Engineer: The target is the exodeoxyribonuclease 7 small subunit from Legionellales.

Target sequence: MSRTPNFEKSMQELEALVKQLETGELTLEESLKHYEKGMKLTRICQEALTQAEQKIEYLTTHHTVDTPDEQ

Starting minibinder: GDDDDEEAEELLELIEEALRIIRLIAKFLAAFSGEGARPAIEKYDEVSDLAEDIRSNGRPDPREVARLAREVIQLIRELRRFLQ

Here is the predicted structure of the unmutated complex.
């Protein structure tokens, strides 16, 4: 999984945003801004999930869990 | 043999990393989406529980990890559809 600074920063921002939303102390205007920001951050995280999906599928179907090496 | 076990551990680590990302997305969706996100959140809970069970049993069983991997792939695809 990629560990680029931009991805890690996006995850940290999403986590902080979620914590603010969970407190329930935002005005309507602040909640709408947080929703827009959260959707952008979520799309960045989804790109990382797409890469993870491809690697997981490859490892599951090709070489990783059912086939012993030839001895 | 030993290579299968190492590959199962590598796959489980990748799955666990993906589930951390999925957890954040699910919590965000729970804050803004009512019943529309409920199926994805419920599936996350089930898959996360399975991952914890596999991790807690010592060396991960390759067949269990493969089953978990398929569930995670389905969850990623469900989230992508919901967010589009």
């Amino acid at each position: 999984m990629s560990r680029t600074p931009n991805f890690e920063k996006s995850m940290q921002e999403l986590e902080a945003l979620v914590k603010q939303l969970e407190t329930g102390e935002l005005t309507l205007e602040e909640s709408l801004k947080h929703y827009e920001k959260g959707m952008k951050l979520t799309r960045i995280c989804q790109e990382a999930l797409t890469q993870a999906e491809q690697k997981i599928e490859y490892l599951t179907t090709h070489h990783t869990v059912d086939t012993p090496d030839e001895q | 043999g030993d290579d299968d076990d190492e590959e199962a551990e590598e796959l489980l680590e990748l799955i666990e990393e993906a589930l951390r990302i999925i957890r954040l997305i699910a919590k965000f969706l729970a804050a803004f989406s009512g019943e529309g996100a409920r199926p994805a959140i419920e599936k996350y809970d089930e898959v996360s529980d399975l991952a914890e069970d596999i991790r807690s049993n010592g060396r991960p069983d390759p067949r269990e990890v493969a089953r978990l991997a398929r569930e995670v792939i389905q969850l990623i695809r469900e989230l992508r559809r919901f967010l589009q």

All structures and binding effects discussed here are computed, not measured.

Engineer: The first trial puts D3E and I21L into the binder. What happens?

Analyst: The pair is predicted to impair binding. Binder position 3 has no steady contact either way. In helix 1, L21 keeps isoleucine's contacts with target F7, M11, C45 and L49 but loses M1. Isoleucine's shape may suit this hydrophobic patch better, though neither mutation is isolated. The starting design remains the parent sequence.

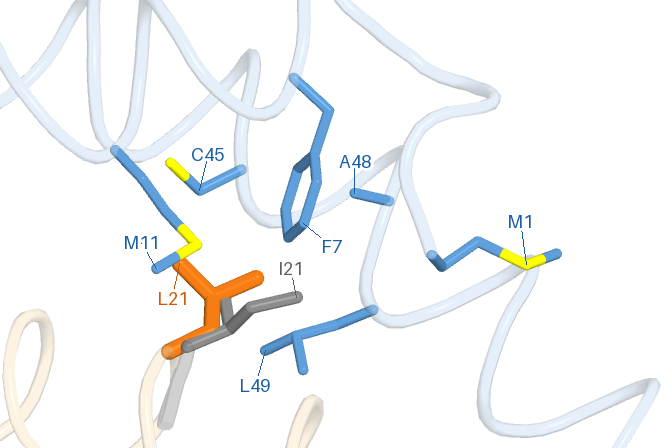
I21L near target F7, M11, C45 and L49, with the old side chain gray, the new one orange and target residues blue. Here and below, any dashes link polar atoms that lie close in one sampled model; the description keeps to bonds found in a majority of the models.

Engineer: What about E7T with L24I?

Analyst: The modelled interface is about as good as before. T7 rests against target H63, which glutamate only grazed, and I24 meets target M11, L14 and E15 just as leucine did. Either isomer seems to fit, and the parent sequence stays.

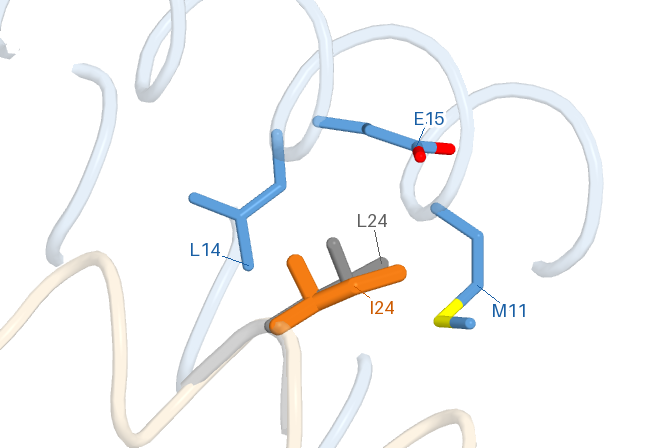
L24I beside target M11, L14 and E15.

Engineer: And D4N with I76K?

Analyst: They are predicted to impair binding, so both are dropped. Binder position 4 makes no steady contact. In helix 3, K76 still touches target L49 and gains a salt bridge to target E53, but binder R77 loses its own bridge to that glutamate. Lysine may merely compete with R77 while offering a poorer hydrophobic partner than isoleucine.

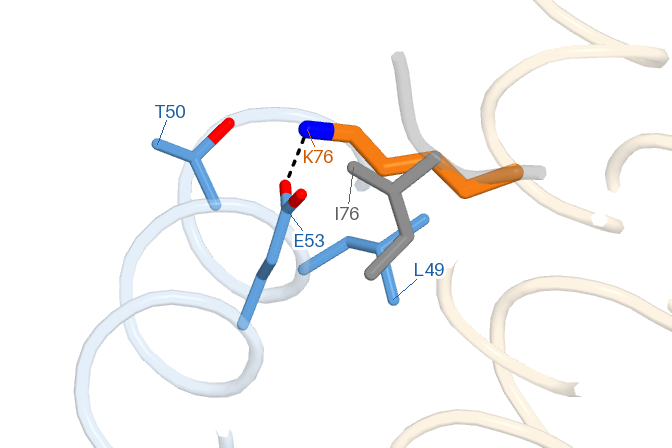
I76K with target L49, T50 and E53.

Engineer: How do E7K and A18P fare?

Analyst: Predicted binding is essentially unchanged, and neither is kept. K7 lies against target L59 and H63, hydrogen bonding to the latter's backbone, and P18 settles against target A52. Binder L11 and I25 lose contact with target I56 and C45 respectively, which may offset those gains.

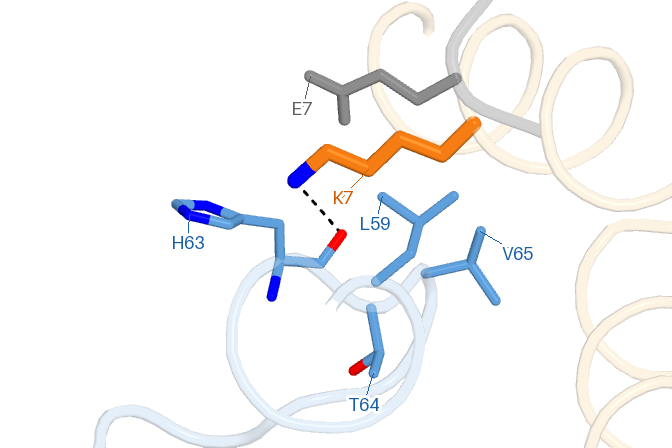
E7K near target L59, H63 and T64.

Engineer: Next come F28K, F32V and P62M.

Analyst: The modelled interface deteriorates sharply, with no reliable placement of the binder. In the parent sequence, which stays, F28 covers target L14, L17, L21, Y35, G38 and M39, while F32 touches target L21, S31 and Y35. Binder P62 has no steady contact. Putting a charge into F28's hydrophobic site is a plausible cause, but three simultaneous mutations leave that open.

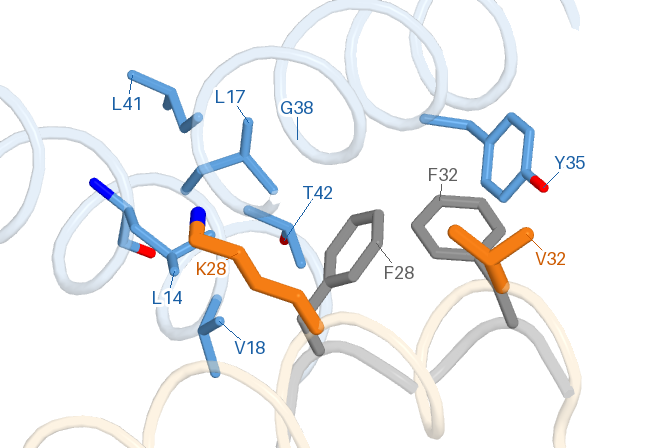
F28K and F32V laid onto the parent sequence's pose, near target L14, L17, Y35 and G38.

Engineer: What do E10S, L11F and F28Y do?

Analyst: They are predicted to impair binding severely and are discarded. The complex is too uncertain to read new contacts. Binder E10 only brushed target K55, whereas L11 sat against target I56 and L59. Phenylalanine may be too bulky there, or tyrosine's hydroxyl may be hard to bury at binder position 28.

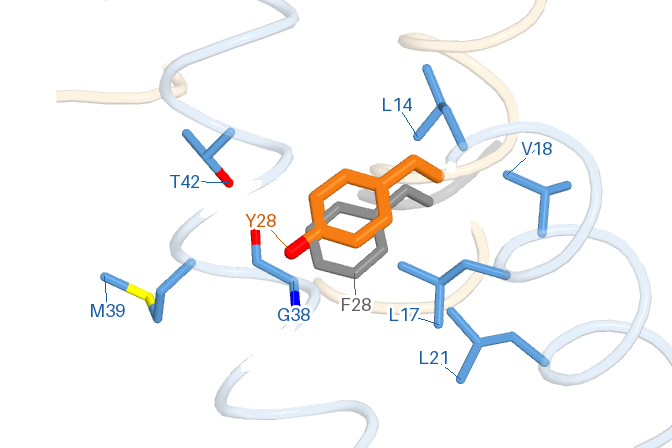
F28Y among target L14, L17, L21, G38 and M39.

Engineer: Suppose two alanines grow, with A18V and A69M.

Analyst: Again the modelled interface deteriorates badly, without a dependable pose, and the alanines stay. Binder A18 lightly touched target M1, L49, A52 and I56, and A69 in helix 3 met target T60. Crowding is possible, although proline was tolerated at 18, so added size alone is an incomplete explanation.

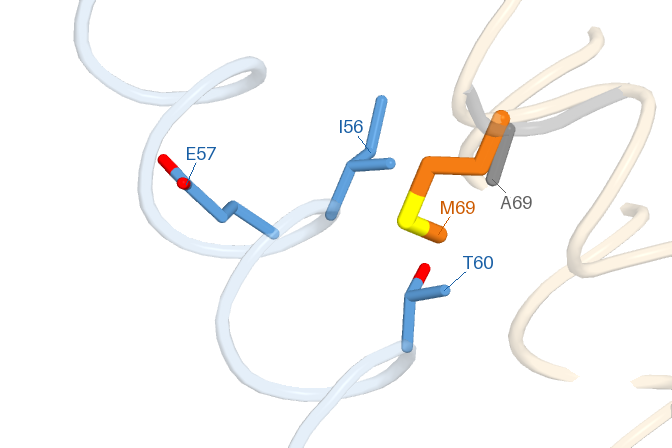
A69M laid onto the parent sequence's pose, near target I56, E57 and T60.

Engineer: What about L11M with L14F?

Analyst: This pair is predicted to impair binding greatly and is set aside. Yet M11 keeps leucine's partners, target I56 and L59, and F14 adds target A52 to M1, K55 and I56. The contacts don't explain the loss, though the ring could be an awkward fit.

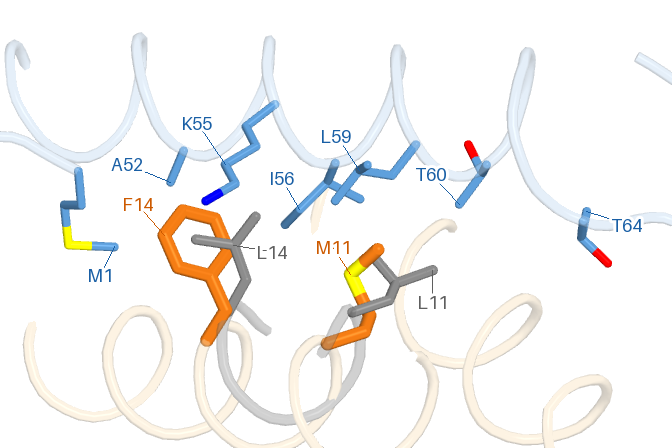
L14F and L11M facing target A52, K55, I56 and L59.

Engineer: And D3N with E17P?

Analyst: Predicted binding holds about level, so the parent sequence stands. Binder position 3 still has no steady partner, and P17 gives up only glutamate's faint touch on target M1. Proline usually strains a helix, but no clear cost appears here.

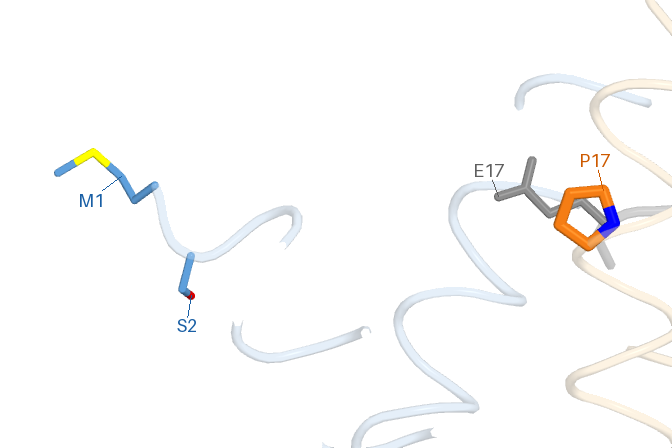
E17P near target M1 and S2.

Engineer: How about G1S, E17T and L24A?

Analyst: Together they are predicted to improve binding and become the new parent sequence. S1 has no steady contact, T17 gains target F7, and A24 keeps target E15 while releasing M11 and L14. Binder R20 and R23 form salt bridges with target E8 and E15 respectively, while binder K27 loses its bridge to target E22. Smaller side chains may let helix 1 settle differently, but no single mutation can take the credit.

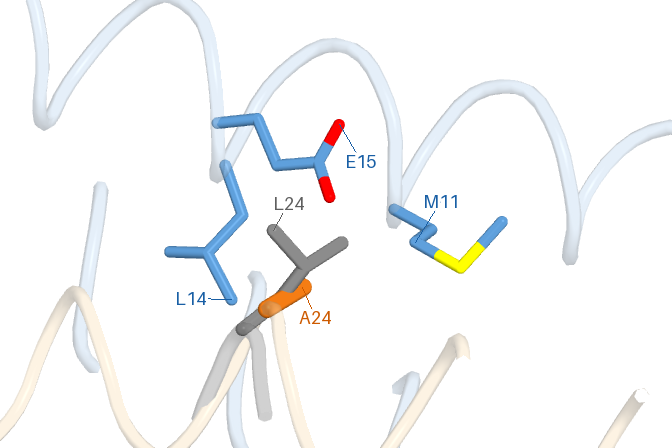
L24A beside target M11, L14 and E15.

Engineer: On that background, what do E7R and F32V do?

Analyst: The modelled interface improves, and both join the parent sequence. R7 only skims target H62, H63 and D69, where glutamate had rested against H63. V32 keeps target Y35 but loses L21. These lighter contacts don't explain the gain, though arginine may suit the target's acidic tail. Since valine is tolerated at 32, the earlier collapse more likely came from F28K.

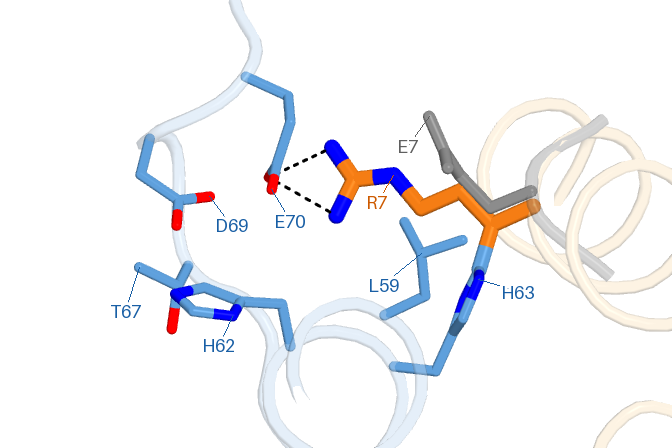
E7R near target H62, H63 and D69.

Engineer: Now L14V, R20A and L83V.

Analyst: Predicted binding barely moves, and none is retained. V14 adds target A52 to K55 and I56. A20 forfeits the salt bridge with target E8, and V83 in helix 3 keeps target T42 but loses Q46. That bridge seems dispensable, unless gains elsewhere mask its loss.

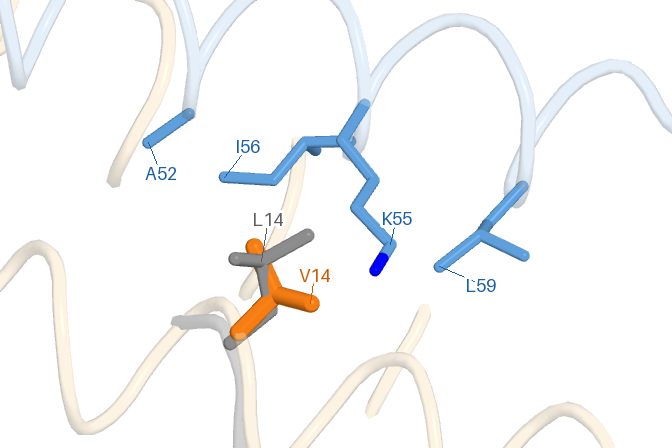
L14V against target A52, K55 and I56.

Engineer: What comes of I22L and A26L?

Analyst: The modelled interface is no better or worse, leaving the parent sequence in place. Binder L22 meets target L49 as isoleucine did, and position 26 finds no steady partner even as leucine. The extra hydrophobic bulk apparently goes unused.

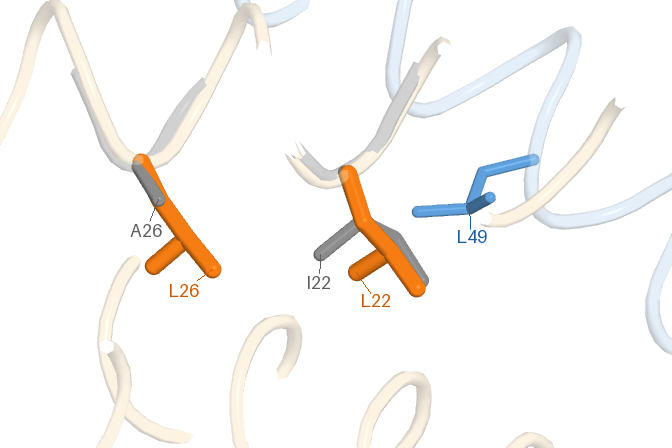
I22L and A26L with target L49.

Engineer: And L14V paired with A31H?

Analyst: No real change in binding is predicted, so neither is adopted. V14 again adds target A52. H31 keeps alanine's contact with target L21 and hydrogen bonds to target E22. Such a bond may gain little if it merely replaces bonds to water.

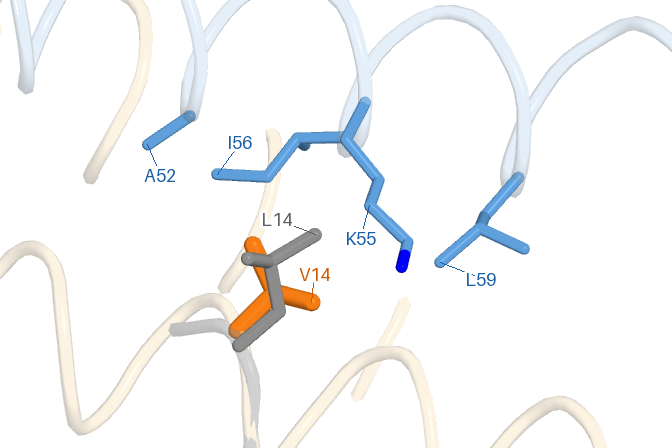
L14V beside target A52, K55, I56 and L59.

Engineer: What happens with E10T and F28V?

Analyst: They are predicted to impair binding drastically, leaving no trustworthy pose, and are dropped. Binder E10 had lain against target L59, and F28 spanned target L14, V18, L21, Y35, G38 and M39. Valine probably cannot fill that space. Lysine, tyrosine and valine at 28 all accompany collapse, which points to phenylalanine, although each came with other mutations.

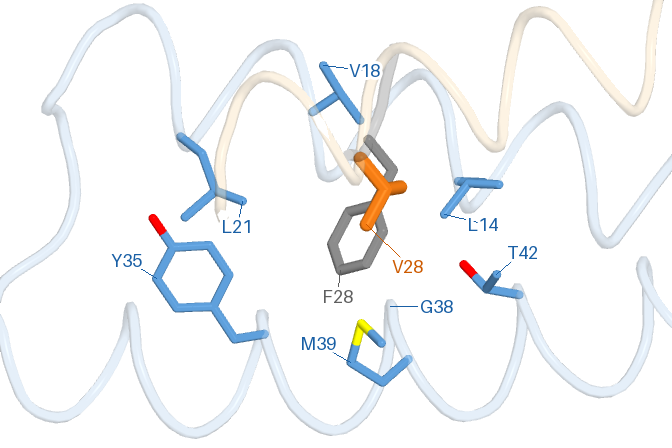
F28V among target L14, V18, L21, Y35, G38 and M39.

Engineer: How does A31H do with S56A?

Analyst: The modelled interface is comparable, and the parent sequence is unchanged. H31 touches target L21 and E22, this time without the hydrogen bond, suggesting that bond is marginal. Binder position 56, in helix 2, has no steady target contact either way.

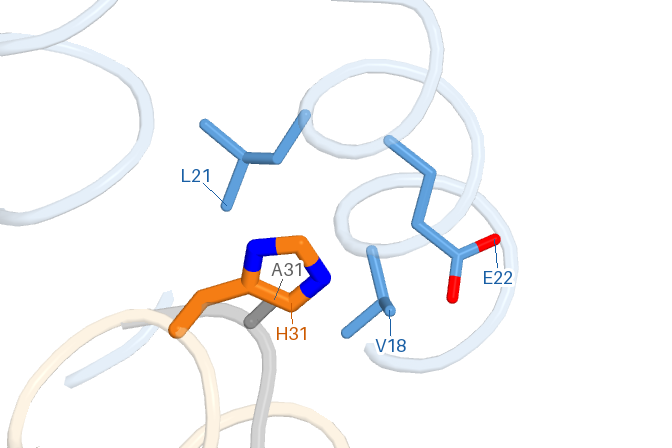
A31H near target V18, L21 and E22.

Engineer: And I25V, A31H and A66E?

Analyst: Predicted binding stays much the same, so these are not carried forward. V25 preserves isoleucine's contacts with target T42 and C45, suggesting the smaller branched side chain suffices. H31 again reaches target E22, and E66 in helix 3 leans on target T60, which alanine scarcely met. Meanwhile, binder T17 loses target F7.

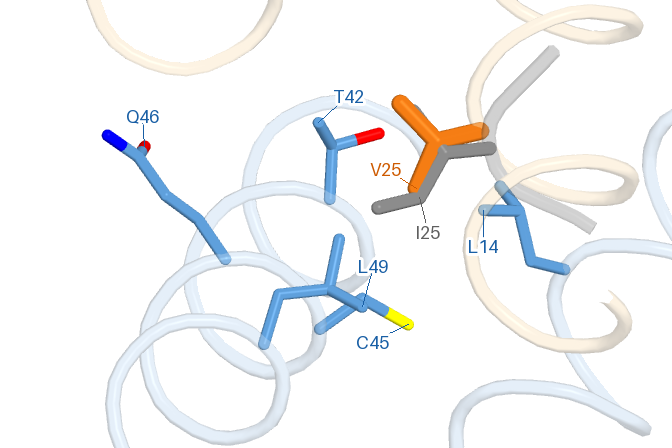
I25V beside target T42, C45 and Q46.

Engineer: What about L11R with R80S?

Analyst: The modelled interface deteriorates, and both are discarded. R11 keeps target L59 and hydrogen bonds to T60, but loses leucine's contact with I56. In helix 3, S80 lacks arginine's hydrogen bond to target T50 and salt bridge to E53, probably because it is short and uncharged. Either loss could be responsible.

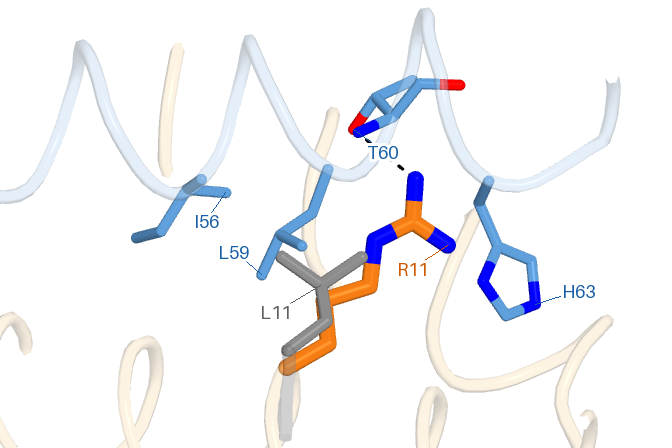
L11R near target I56, L59 and T60.

Engineer: How do D3E, L14V and I25V fare?

Analyst: They are predicted to leave binding roughly as it is, and the parent sequence stays. E3 has no steady contact, V14 adds target A52, and V25 holds target T42 and C45. Both sites seem content with valine. D3E's apparent harmlessness here also suggests that I21L caused the first trial's loss.

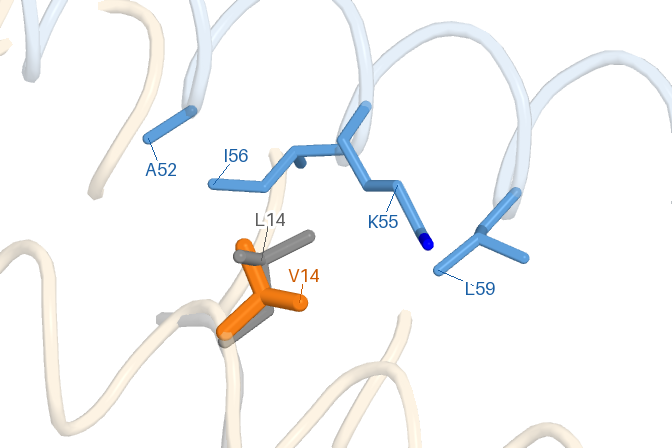
L14V facing target A52, K55 and I56.

Engineer: Which design is best overall?

Analyst: The one carrying G1S, E7R, E17T, L24A and F32V. It is predicted to improve binding over the start, with a confidently modelled interface.

Final sequence: SDDDDERAEELLELIETALRIIRAIAKFLAAVSGEGARPAIEKYDEVSDLAEDIRSNGRPDPREVARLAREVIQLIRELRRFLQ

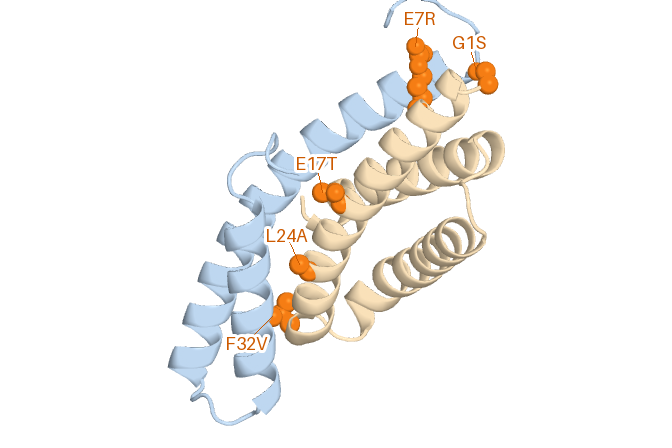
The final complex, with the target pale blue, the binder pale orange and side chains that differ from the start as orange spheres.

Engineer: What does this target want from a binder?

Analyst: The predictions favor a hydrophobic stripe along binder helix 1. That means phenylalanine at 28 against target L14, L21, Y35 and M39, isoleucine at 21 against target F7, M11 and L49, and leucine at 11 against target I56 and L59. Medium aliphatic side chains suit binder positions 14, 22 and 25, while T17, A24 and V32 show that smaller residues can work nearby.

On binder helix 3, the predictions favor hydrophobic I73 and I76, with R77 and R80 pairing with target E53, and R77 also with E57.

They argue against replacing binder F28 or L11, adding charge at 76, shortening R80, placing a ring at 14, or combining A18V with A69M. Because mutations always came in groups, these single-position preferences remain inferences.